Editing a minibinder against a TOBE domain-containing protein

Our target is a TOBE domain-containing protein from Rhodobacterales.

Target sequence: MNFLSVTKTADRLMFGDGQSVAASGKLAELPNGNYMAGFRPNHLEIAKHSPDALEFTATLSVTEITGSETFVHLDHHGERWVGLIHGVHSLDIGKPITVHLDPSHVYIFGEDGRLFAPASYALAA

Starting binder: SRRRREEEARRLFFRLLSILEIMRTFLRQMRRILRMIEAARRRGGGDDDDEDIRALREFYRELRREFEKIFRAAERVMDEFEELLERLQ

Every structure and outcome here is computed rather than measured, with each effect drawn from comparing predicted interfaces.

We begin with Q29I/F59G, which is probably about as good a binder as the starting design, our baseline. Binder Ile29 packs on target Phe3 but cannot make Gln29's hydrogen bonds to target Met1 and Asn2. Gly59 gives up the phenylalanine's packing on target Met1, Arg40, Tyr107 and Phe109. New contacts elsewhere may compensate, and the baseline stays.

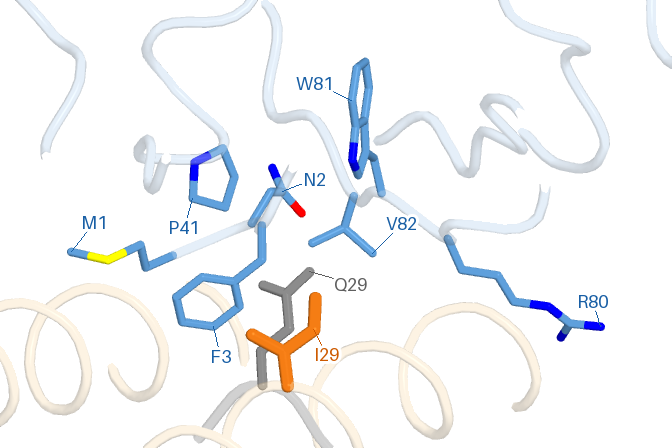
Q29I near target Met1, Asn2 and Phe3, with the old side chain gray, the new one orange and target residues blue. In every panel, a dashed line is a polar contact in that particular model; some don't hold up in repeat predictions, and the text doesn't count them.

For binding to the target, I22L/R32W is predicted to be detrimental. In the baseline, binder Ile22 packs on target Val62 and Phe71, and Arg32 on target Phe3. The variant cannot be placed with confidence, so we have no new contacts to explain the loss.

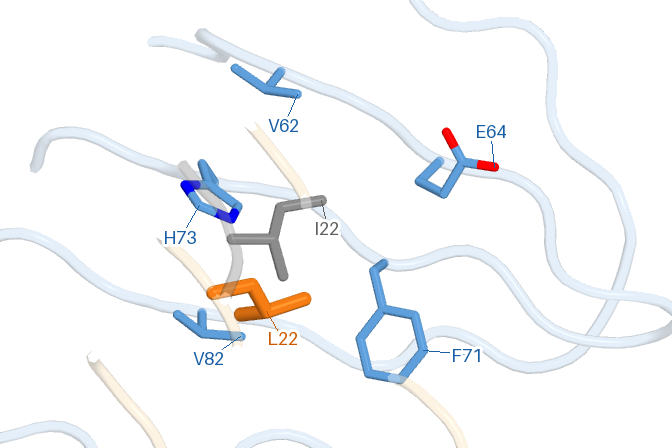
I22L with target Val62, Phe71 and His73.

Next comes I22M/A55F, and the prediction is favorable. On the binder's first helix, Met22 keeps target Val62 and Phe71 and also reaches His73. On the second, Phe55 packs on target Leu115, which alanine only grazed. Both longer side chains plausibly bury more nonpolar surface, and the pair becomes our baseline.

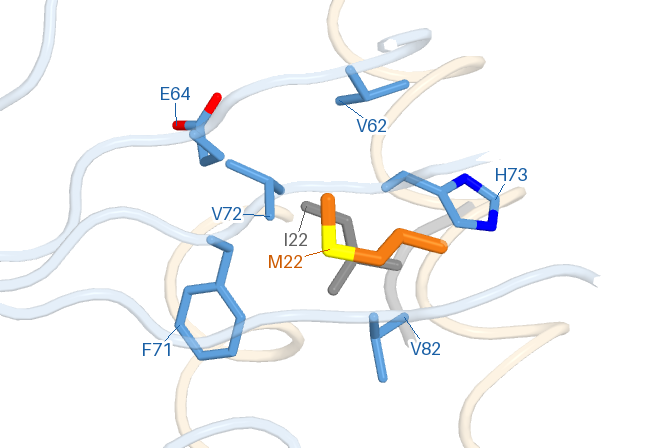
I22M with target Val62, Phe71 and His73.

Honestly, E66N/K69L looks like an improvement in the model. Binder position 66 moves from target Pro41 and Leu84 to Phe71. Leu69 also packs on that ring, giving up the lysine's salt bridge to target Glu69. Uncharged neighbors may suit an aromatic patch better, since burying a charge is costly. We keep both edits.

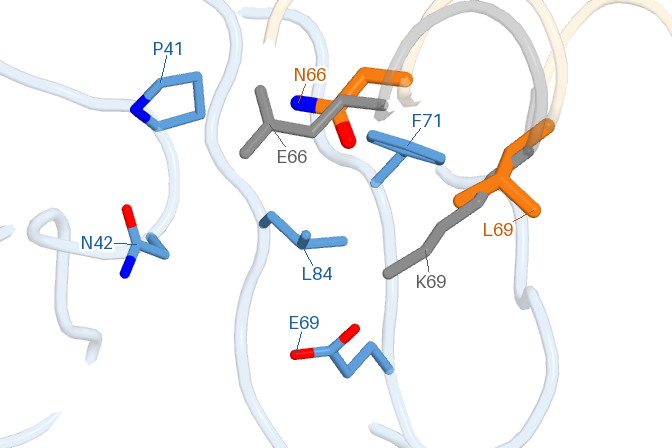
E66N/K69L with target Pro41, Glu69, Phe71 and Leu84.

As for S18Q/R43M/L63E/R76H, the binder is predicted to bind far worse. Gln18 and Met43 still pack on target Val62 and Arg114, respectively, while His76 makes no lasting contact. Glu63 gains a hydrogen bond to the backbone of target Met1, but binder Gln29 loses its bonds to Met1 and Asn2. That exchange may hurt, though no edit is isolated.

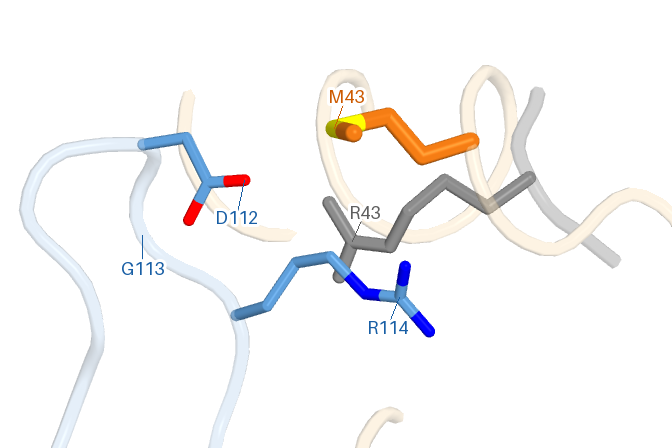
R43M with target Asp112, Gly113 and Arg114.

R32Q/F55Y is expected to be neutral for binding. Binder Gln32 packs on target Phe3 as arginine did, and Tyr55 covers the same target residues as phenylalanine: Tyr107, Leu115 and Pro118. The added hydroxyl seems to offer little, and the baseline stands.

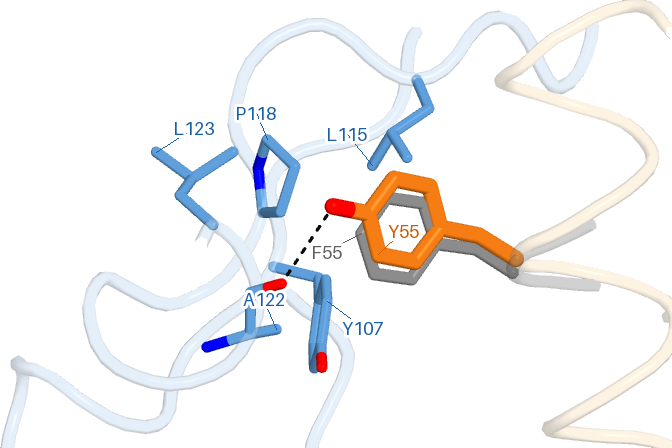
F55Y with target Tyr107, Leu115 and Pro118.

Against the baseline, I19N/R43D is probably a much weaker binder. Binder Ile19 packed on target Glu64, and Arg43 on target Arg114, but both replacements make only glancing contact. Aspartate might seem a natural partner for arginine, yet no salt bridge appears, perhaps because it is too short.

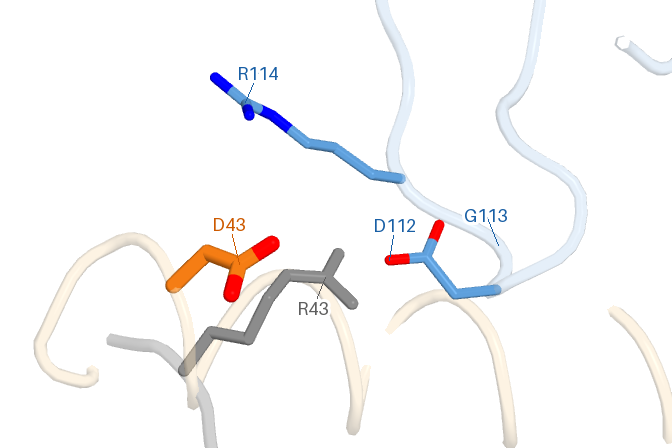
R43D with target Asp112 and Arg114.

E21M/R43K is predicted to be strongly detrimental. Binder Met21 loses the glutamate's salt bridge to target Arg80 and only brushes Val62 and His73. Lys43 leaves target Arg114 for a salt bridge with Asp112. Keeping the positive charge there is not enough to rescue this pair.

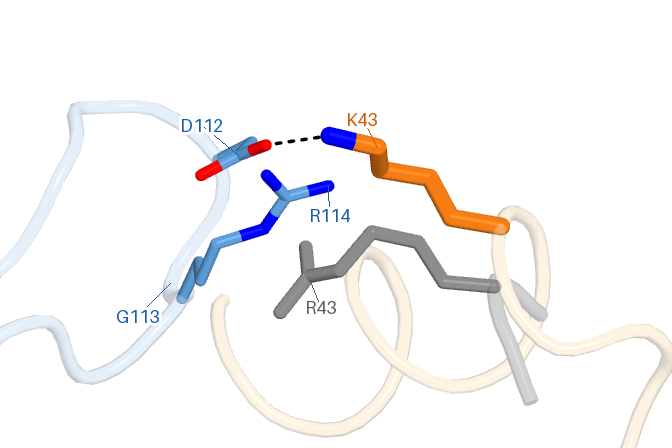
R43K with target Asp112 and Arg114.

For I19V/E21Y, the prediction is very unfavorable. Binder Val19 still packs on target Glu64, whereas Tyr21 hardly reaches target His73. Both replacements of Glu21 have removed its salt bridge to target Arg80, which suggests the acid matters, although each came with another edit.

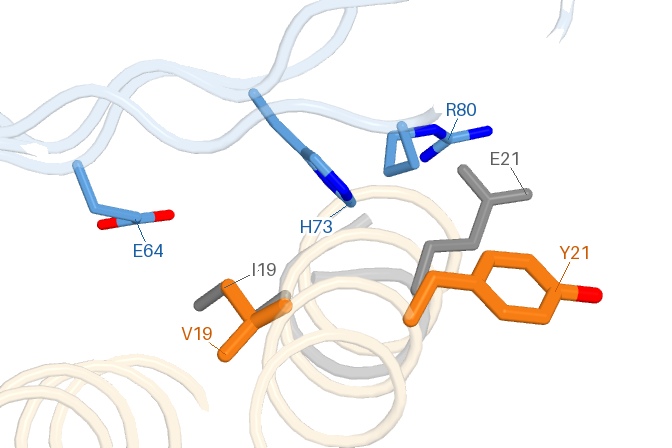
I19V/E21Y with target Glu64, His73 and Arg80.

M36V/R43Y looks like a big step backward in the model. Binder Met36 spanned target Phe3, Phe109 and Gly113, and the shorter valine keeps only Phe109. Tyr43 still packs on target Arg114. Valine's short reach and poor fit in helices could contribute, as could losing the arginine.

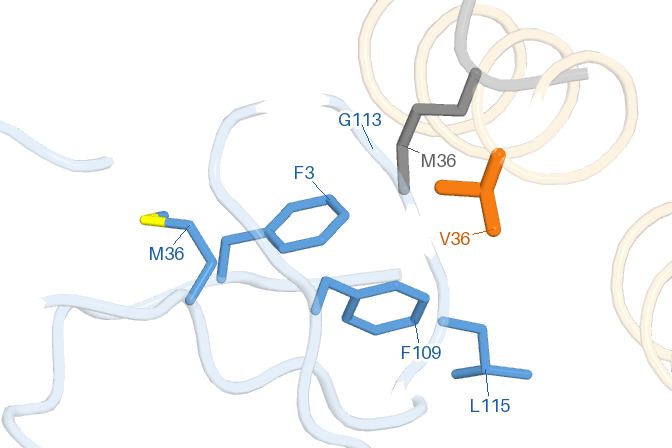
M36V with target Phe3, Phe109 and Gly113.

With F26Y/I33Y, we expect much worse binding. In the baseline, binder Phe26 packs on target Phe71 and Val82, and Ile33 on target Met1 and Phe3. The variant has no reliable predicted placement. Tyrosines may be too bulky or polar here, but there are no contacts to confirm that.

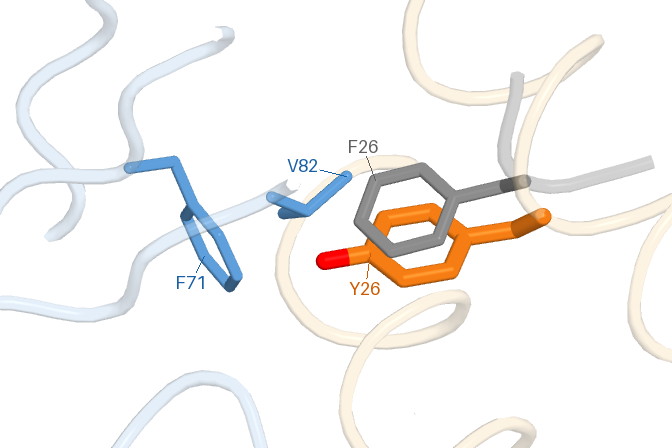
F26Y with target Phe71 and Val82.

R32L/E62D comes out as unfavorable for predicted binding. Binder Leu32 still packs on target Phe3, and Asp62 preserves the salt bridge to target Arg40. Elsewhere, binder Phe55 loses target Tyr107, but the edited sites themselves offer no clear explanation.

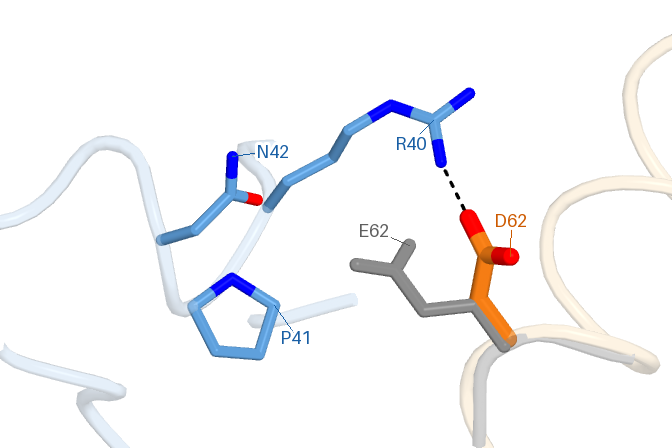
E62D with target Arg40, Pro41 and Asn42.

Compared with the baseline, R43I/E62D is probably the weaker binder. Binder Ile43 loses target Arg114 and only skims Asp112, while Asp62 again pairs with target Arg40. The shortened acid is common to this variant and the previous one, so it is a suspect, though never tested alone.

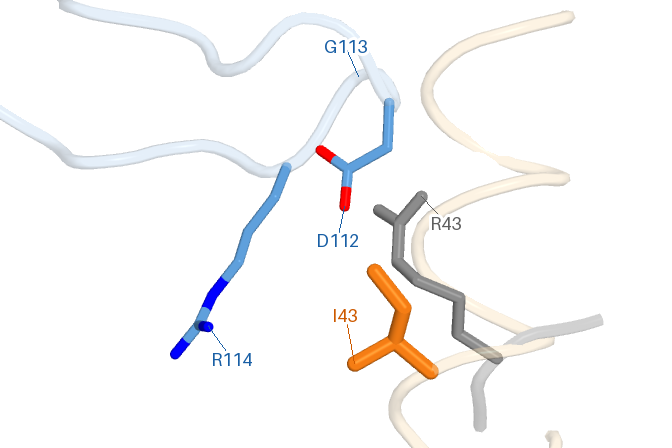
R43I with target Asp112 and Arg114.

I19L/R32I is predicted to be beneficial. Binder Leu19 keeps target Glu64, and Ile32 keeps target Phe3. Nearby, binder Arg15 and Arg43 gain hydrogen bonds to the backbones of target Thr63 and Asp112, respectively, although Phe55 loses some packing. A subtle adjustment of fit may be responsible, and this becomes the baseline.

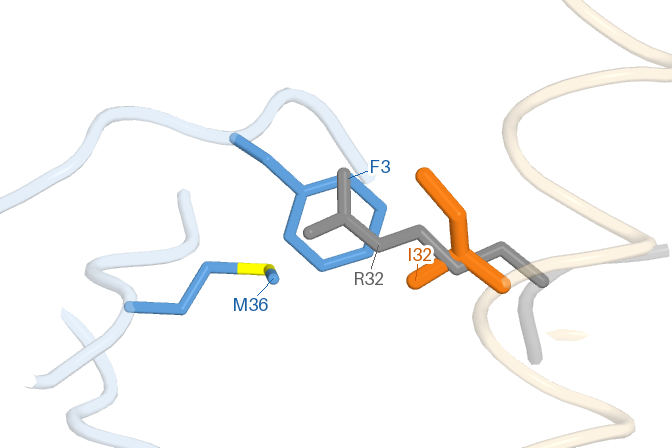
R32I with target Phe3 and Met36.

For Q29Y/F59P, the computed effect is strongly unfavorable. Binder Tyr29 trades hydrogen bonds with target Met1 and Asn2 for one to the backbone of Arg80. Pro59 loses target Tyr107 and Phe109. Glycine at 59 lost those too in a neutral variant, so I suspect proline's disruption of the helix, or tyrosine's bulk.

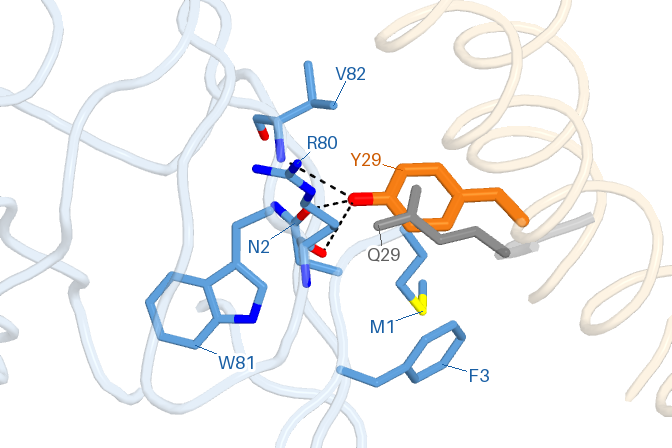
Q29Y with target Met1, Asn2, Phe3 and Arg80.

S18G/F26L/D52E/A73F looks like a step forward in the model. Binder Gly18 loosens its contact with target Val62, and Leu26 keeps target Val82 but releases Phe71. Glu52 preserves the packing and backbone hydrogen bond at target Leu115. Phe73 extends from target Glu64 onto Thr66. That added coverage may help, but the credit is shared, and all these edits carry forward.

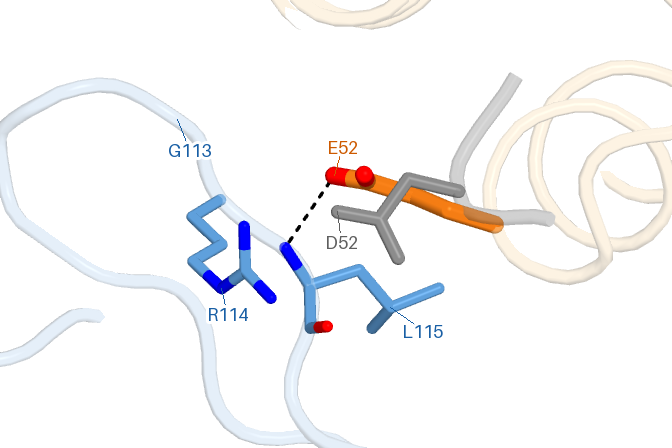
D52E with target Gly113, Arg114 and Leu115.

As for M36L/I70A, the binder ends up with better predicted binding. Leu36 holds target Phe109 and Gly113 but releases Phe3, and little Ala70 still packs on target Phe71. Binder Leu19 shifts from target Glu64 to Val62, and Met22 gains target Val72. Trimming may let the helices settle more comfortably. This is our new baseline.

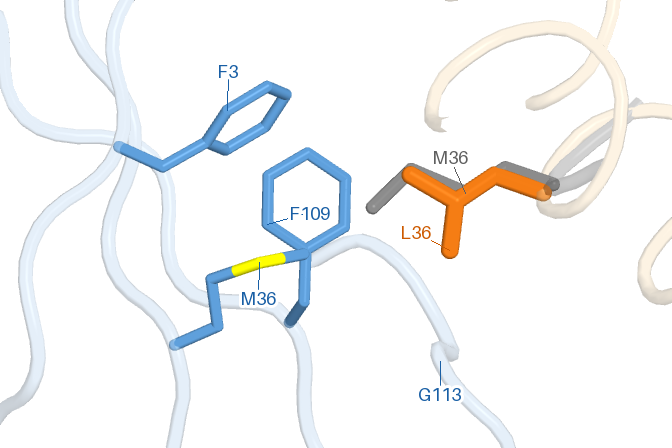
M36L with target Phe3, Phe109 and Gly113.

F71A/E83R is predicted to be neutral for binding. This Phe71 is the binder's own, and neither it nor Glu83 has a stable contact with the target, before or after editing. That probably explains the tie, and we keep the baseline.

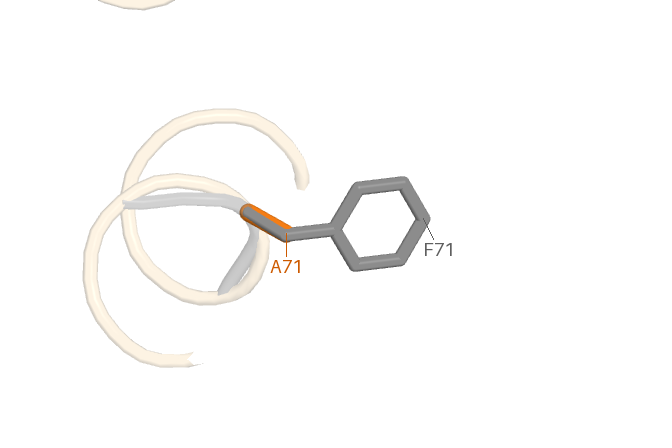
F71A on the binder, with no target residue close enough to draw.

Relative to the baseline, E52N/L69P is probably a far weaker binder. Binder Glu52 held target Leu115, and Leu69 packed on target Thr66 and Phe71. The variant cannot be confidently positioned. Proline lacks the backbone hydrogen a helix needs, making it a plausible cause, though the asparagine may also contribute.

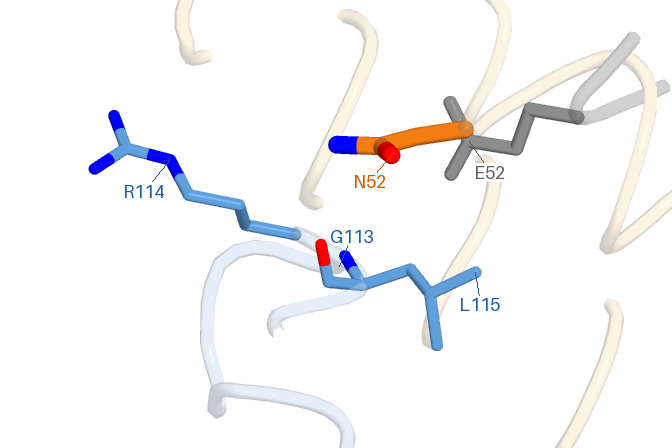
E52N with target Gly113, Arg114 and Leu115.

The best design overall is therefore the baseline reached with M36L/I70A. It carries S18G/I19L/I22M/F26L/R32I/M36L on the first helix and D52E/A55F/E66N/K69L/I70A/A73F on the second. Its modelled interface is confident, and it is predicted to bind far better than the start.

Final binder: SRRRREEEARRLFFRLLGLLEMMRTLLRQMRIILRLIEAARRRGGGDDDDEEIRFLREFYRELRRNFELAFRFAERVMDEFEELLERLQ

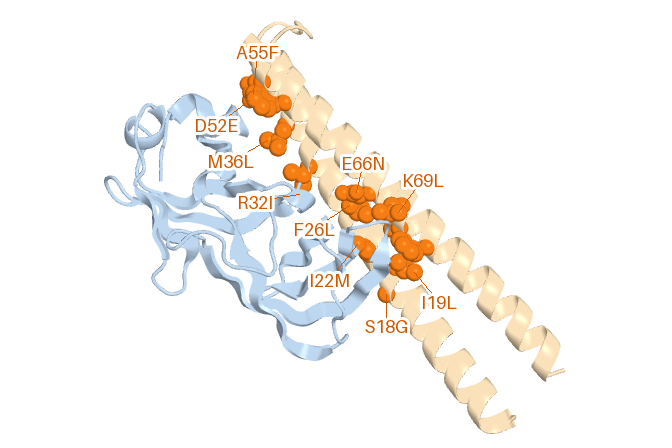
The whole final complex, with the target pale blue, the binder pale orange and side chains that differ from the start as orange spheres.

So what does this target want? Bearing in mind that the edits came in groups, the predictions favor uncharged, mostly nonpolar side chains against its strands. Binder Met22 reaches across target Val62, Phe71, His73 and Val82, flanked by leucines at 19 and 26. Binder Asn66, Leu69, Ala70 and Phe73 surround target Phe71. Isoleucines at 32 and 33 cover target Phe3, Leu36 meets target Phe109, and aromatic rings at 55 and 59 lie on target Tyr107.

Around that packing, the predictions favor keeping the binder's polar partners: Thr25 for target His73, Gln29 for target Met1 and Asn2, and Glu52 for the backbone of target Leu115. They also favor binder Arg15 opposite target Glu64, glutamates at 21 and 62 near target Arg80 and Arg40, and Arg43 beside target Asp112 and Arg114. Despite the like charge next to it, every variant replacing Arg43 fares worse.

Finally, the predictions argue against proline within the second helix, tyrosines together at 26 and 33, and enlarging side chains indiscriminately. They favor extra reach where there is surface to cover, and smaller residues where those already make the contact.